Researcher: This site mixes acidic and hydrophobic side chains on helices with a neighbouring loop that carries positive charge. How does a nanobody satisfy all of that at once? The target is a DUF3240 domain-containing protein from Pseudomonadota.

Target sequence: MSLVQLILVAPANLEETLAEYLLAHPEWGGAFTLLHVEGRGSREHALTPQEQVRGRVARTQFQVVLEADAASHLLAELKLAFPKRDVAWWLTPVLDFGRLA

Starting nanobody: QVQLQESGGGLVQPGGSLRLSCAASGTSSGNNIKGWYRQAPGKERELVASISSRGRTDYAESVEGRFTISRDNVKNTLYLQMNSLKPEDTAMYYCRDLKSQSWGQGTQVTVSS

Modeller: The structures and binding changes we discuss are all computed, and none is measured. Numbering runs sequentially along each chain, with no antibody scheme. Each candidate is compared with the parent, the best design up to that point.

Researcher: The binder's Asp58, in CDR2, forms a salt bridge with target Arg85 and rests against target Leu14. Does D58L tend to improve or spoil binding?

Modeller: It is predicted to spoil it badly, and no reliable pose emerges. Leucine might suit Leu14, but it cannot pair with the arginine, which is probably the greater loss.

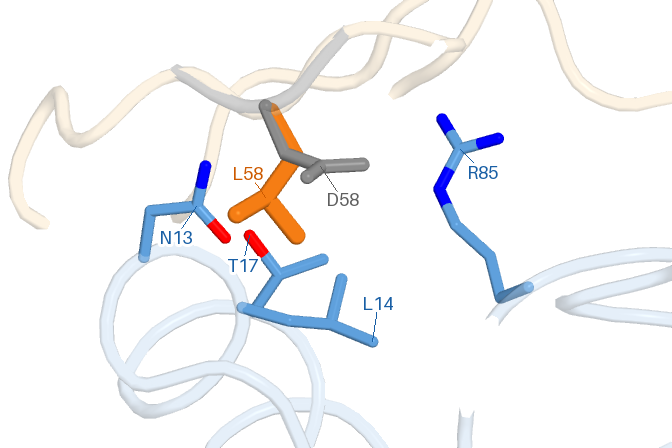
D58L, laid onto the parent's pose near target Leu14 and Arg85, with the old side chain gray, the new one orange and target residues blue. Each close-up shows one of several predicted models, with close polar atoms joined by dashes; the text goes by what most predictions agree on, which may be fewer bonds.

Researcher: At that same aspartate, does D58Y help or hurt?

Modeller: It hurts the prediction severely, again leaving the pose uncertain. Tyrosine can hydrogen-bond, but it is bulky and uncharged, so it presumably cannot replace the salt bridge.

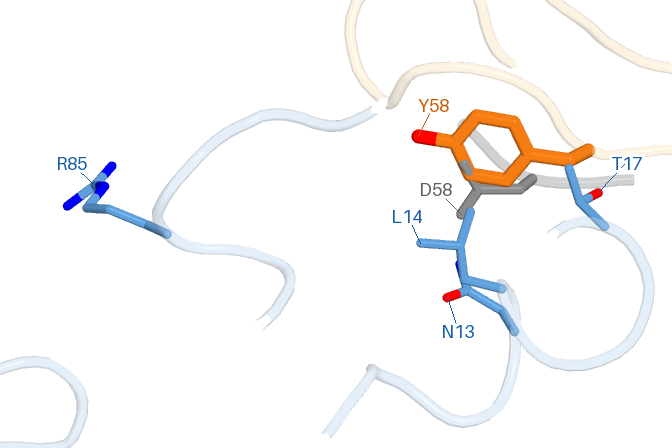
D58Y near target Asn13, Leu14, Thr17 and Arg85.

Researcher: Arg56 in the binder's CDR2 lies against target Glu16. If I introduce R56E, does binding go down?

Modeller: Yes, predicted binding drops, and there is no dependable pose to inspect. Putting a carboxylate beside Glu16 likely turns attraction into repulsion.

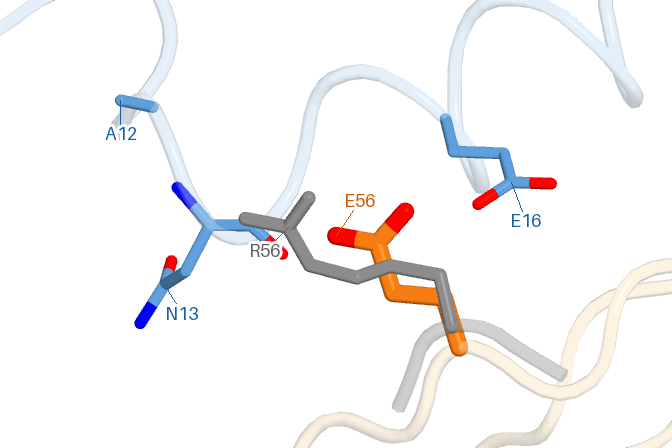
R56E near target Ala12, Asn13 and Glu16.

Researcher: Binder Ser50, also in CDR2, only grazes target Thr17. Is the interaction likely to be reinforced by S50L?

Modeller: No, likely left as is. Leu50 reaches target Phe82, and binder Gln101 picks up target Trp28, but these contacts bring no clear predicted benefit. We keep the serine.

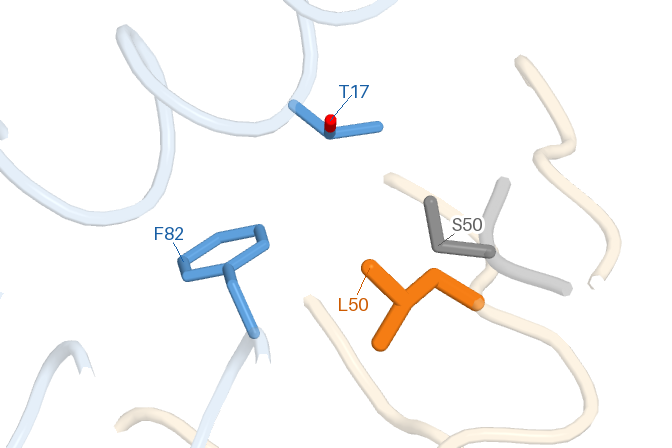
S50L near target Thr17 and Phe82.

Researcher: Arg96 in the binder's CDR3 just brushes target Leu80 and Ala81. Suppose I introduce R96E. What happens to binding?

Modeller: Predicted binding decreases sharply, with no convincing pose. Such light contacts don't explain that. The arginine may matter through its charge or by supporting the binder's own structure.

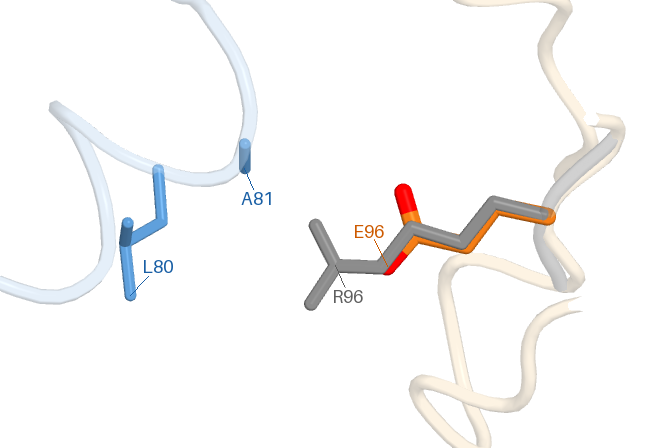
R96E, laid onto the parent's pose near target Leu80 and Ala81.

Researcher: Binder Tyr59 in CDR2 has only a glancing contact with target Arg85. Would Y59F improve binding or spoil it?

Modeller: It seems to do neither in the prediction. Phenylalanine makes the same faint contact, suggesting that the hydroxyl contributes little. The parent is unchanged.

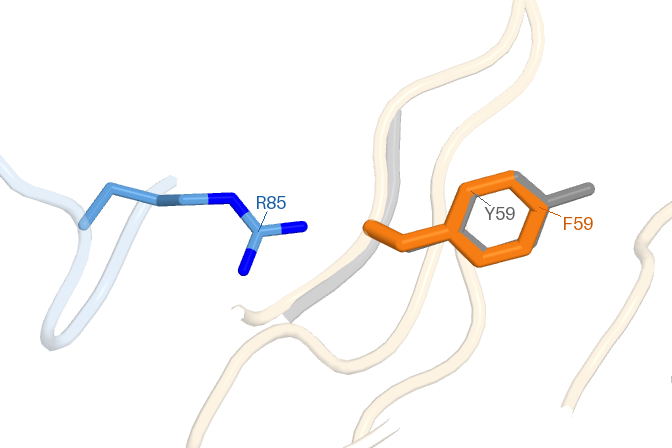
Y59F near target Arg85.

Researcher: Back to Ser50, at the edge of target Thr17. Does S50Y help or hurt?

Modeller: It is predicted to hurt a great deal, and the binder finds no trustworthy placement. Since leucine is tolerated, the space probably accepts a medium side chain but not a long, rigid ring.

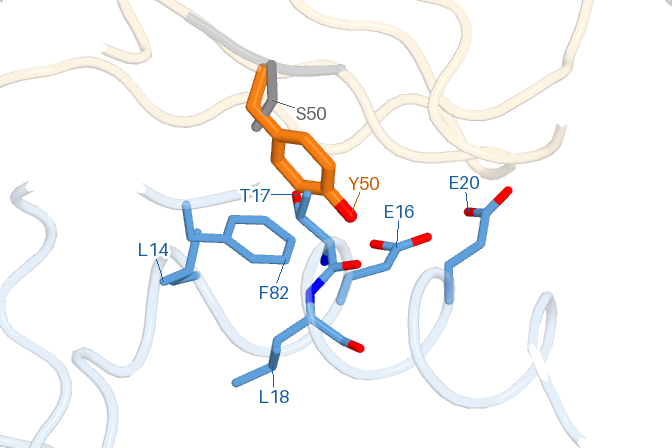
S50Y, laid onto the parent's pose near target Leu14, Glu16, Thr17, Glu20 and Phe82.

Researcher: Ser52 in the binder's CDR2 hydrogen-bonds to target Glu16 and sits against it. With S52T, does binding go down?

Modeller: No, predicted binding goes up, and this becomes the parent. Thr52 keeps the hydrogen bond and adds contact with target Thr17, plausibly through its extra methyl. Elsewhere, binder Gln101 gains a hydrogen bond to target Glu77 and binder Tyr37 loses touch with target Pro83, so the benefit may not be purely local.

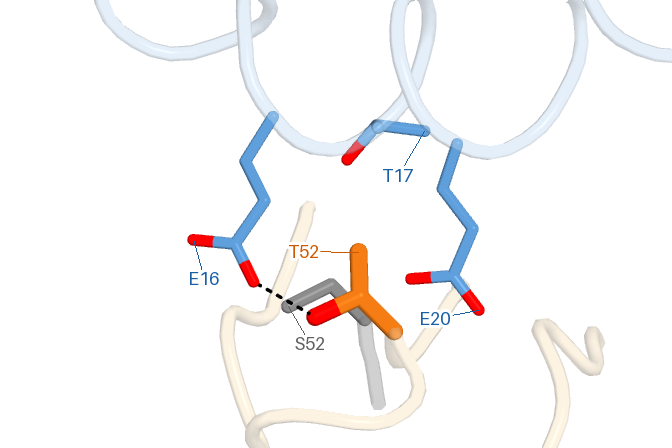
S52T near target Glu16, Thr17 and Glu20.

Researcher: Binder Arg56 still leans on target Glu16. Is R56K likely to reinforce the interaction?

Modeller: Yes, it is predicted to, and Lys56 joins Thr52 in the parent. Lysine keeps the contact with Glu16. Together with the glutamate result, this suggests that positive charge suits the position, though the contacts don't show why lysine beats arginine.

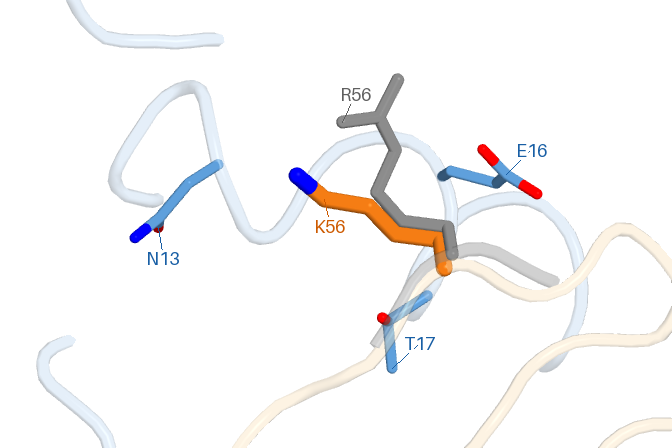
R56K near target Asn13, Glu16 and Thr17.

Researcher: In this parent, Asp58 touches target Leu14 and Arg85 and retains its salt bridge. What happens to binding with D58E?

Modeller: It decreases steeply in the prediction. Glu58 still meets Leu14, but the salt bridge is gone, and binder Leu47 no longer nestles against Arg85. Charge alone is apparently insufficient: one extra methylene seems to misplace the carboxylate.

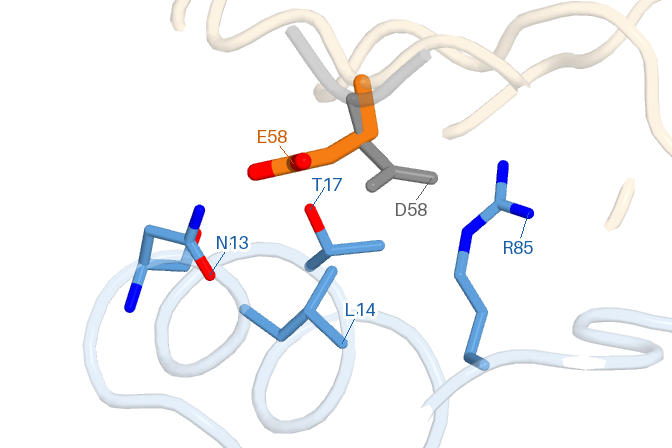
D58E near target Asn13, Leu14, Thr17 and Arg85.

Researcher: Asn32 in the binder's CDR1 skims target Glu20. Does N32R tend to improve or spoil binding?

Modeller: The prediction has it spoiling binding badly. Arg32 forms no salt bridge and still only skims Glu20. Meanwhile, binder Leu98 trades target Ala81 for Phe82 and loses its backbone hydrogen bond to target His25. The long side chain may disturb how CDR3 sits.

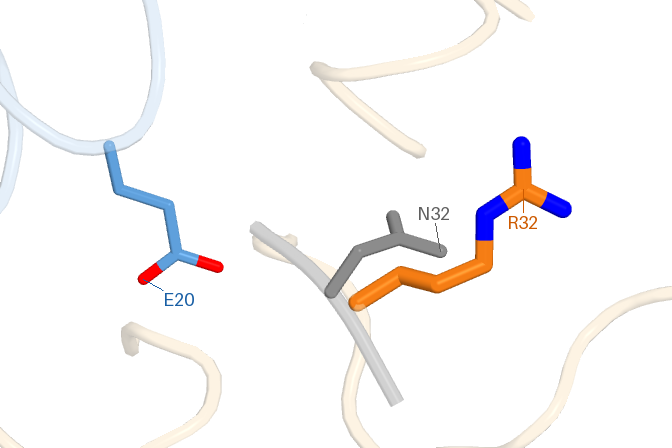
N32R near target Glu20.

Researcher: Next door, binder Ile33 presses on target Thr17 and Glu20, with a backbone hydrogen bond to Glu20. Does I33L help or hurt?

Modeller: It helps predicted binding, so the parent now carries Leu33 too. Leucine preserves those contacts and adds target Tyr21. Moving the branch one carbon farther from the backbone probably fits this stretch of helix better.

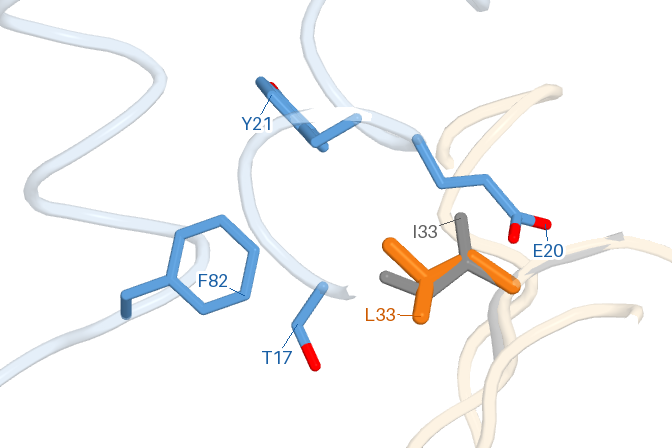
I33L near target Thr17, Glu20, Tyr21 and Phe82.

Researcher: Lys99 in the binder's CDR3 rests on target Ala24. If I put in K99F, does binding go down?

Modeller: Yes, it is expected to drop a long way. Phe99 touches target Glu20 as well as Ala24, but binder Leu98 comes away from target Ala81. A rigid ring may shift the loop, and losing a positive charge near Glu20 could add to the cost.

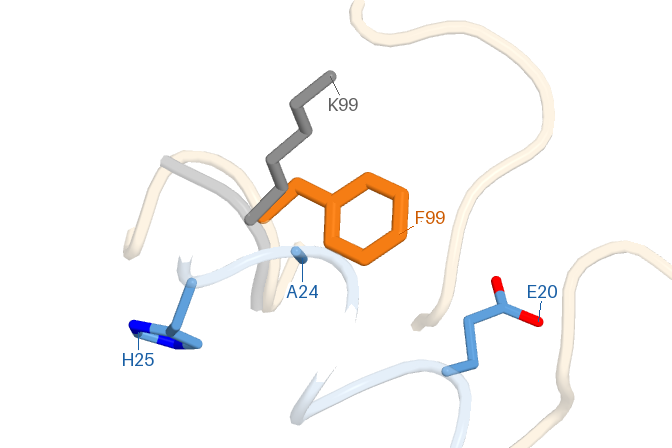
K99F near target Glu20, Ala24 and His25.

Researcher: Returning to Asn32 and its light touch on target Glu20, is N32H likely to reinforce the interaction?

Modeller: No, the prediction leaves it about as is, and Asn32 stays. Histidine is just as peripheral. Being more compact than arginine and mostly neutral, it may simply avoid disturbing anything.

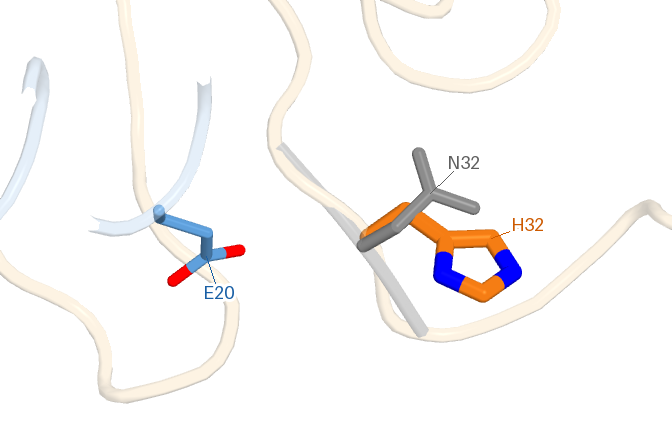
N32H near target Glu20.

Researcher: Binder Leu98 in CDR3 sits against target Tyr21 and Ala81, and its backbone hydrogen-bonds to target His25. What happens to binding with L98Y?

Modeller: Predicted binding falls heavily. Tyr98 contacts Tyr21 and His25, but loses Ala81 and the backbone bond. Binder Leu33 also leaves target Thr17, while framework Tyr37 and Leu47 lose their hydrogen bonds to target Ala81 and Arg85. Such scattered losses suggest that the larger ring displaces the whole binder.

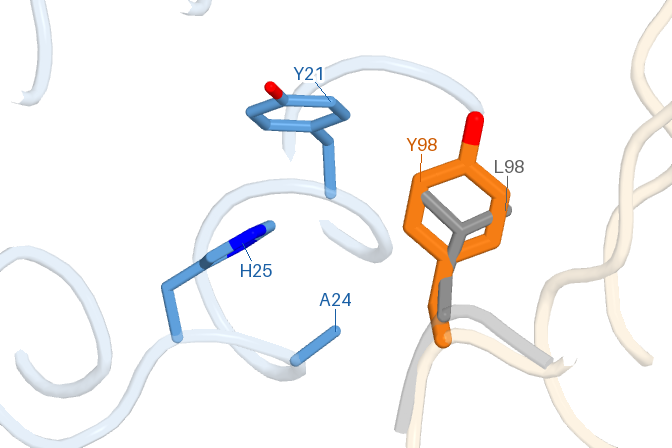
L98Y near target Tyr21, Ala24 and His25, with the parent laid onto the new pose.

Researcher: Binder Arg96 now sits at the fringe of target Glu77, Leu80 and Ala81. Would R96L improve binding or spoil it?

Modeller: It is predicted to spoil it greatly. Leu96 has no stable contact with the target, binder Leu47 loses its packing and backbone bond with Arg85, and binder Leu98 loses Ala81. With both glutamate and leucine faring poorly, I infer that arginine helps hold the arrangement together, perhaps through attraction to Glu77.

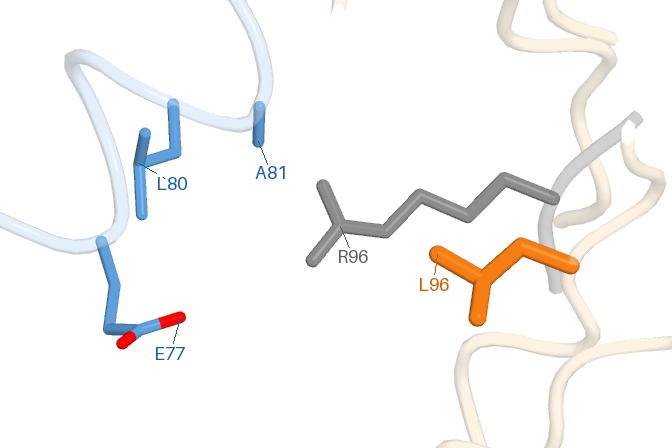
R96L near target Glu77, Leu80 and Ala81.

Researcher: Which design comes out best overall?

Modeller: The one carrying I33L+S52T+R56K. It is predicted to bind far better than the starting nanobody, with moderate confidence in the modelled interface.

Final sequence: QVQLQESGGGLVQPGGSLRLSCAASGTSSGNNLKGWYRQAPGKERELVASITSRGKTDYAESVEGRFTISRDNVKNTLYLQMNSLKPEDTAMYYCRDLKSQSWGQGTQVTVSS

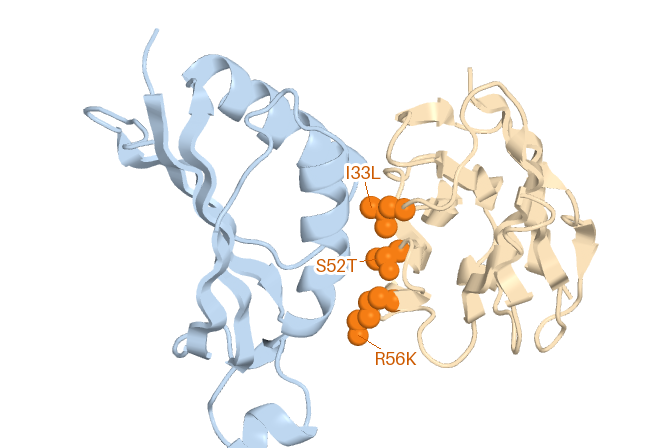
The final complex, with the target pale blue, the binder pale orange and the side chains that differ from the start as orange spheres.

Researcher: So what does this target want from a binder?

Modeller: The predictions favor small refinements of shape that preserve the polar contacts. Along the target helix from Glu16 to Tyr21, they favor leucine at binder position 33, threonine at 52 for both hydrogen bonding and packing, and lysine at 56. Binder Ser53 also hydrogen-bonds to target Glu20, though no candidate tests it.

Opposite target Arg85, they favor the short carboxylate of Asp58. Framework Tyr37 and Leu47, also untested, hold the target's Ala81 to Arg85 stretch. In CDR3, they favor Leu98 against target Tyr21 and Ala81, flanked by the positive Arg96 and Lys99.

They disfavor aromatic rings at binder positions 50, 58, 98 and 99, glutamate at 56, 58 and 96, leucine at 58 and 96, and arginine at 32. An added contact seems to be worth little if it costs the salt bridge or unseats Leu98.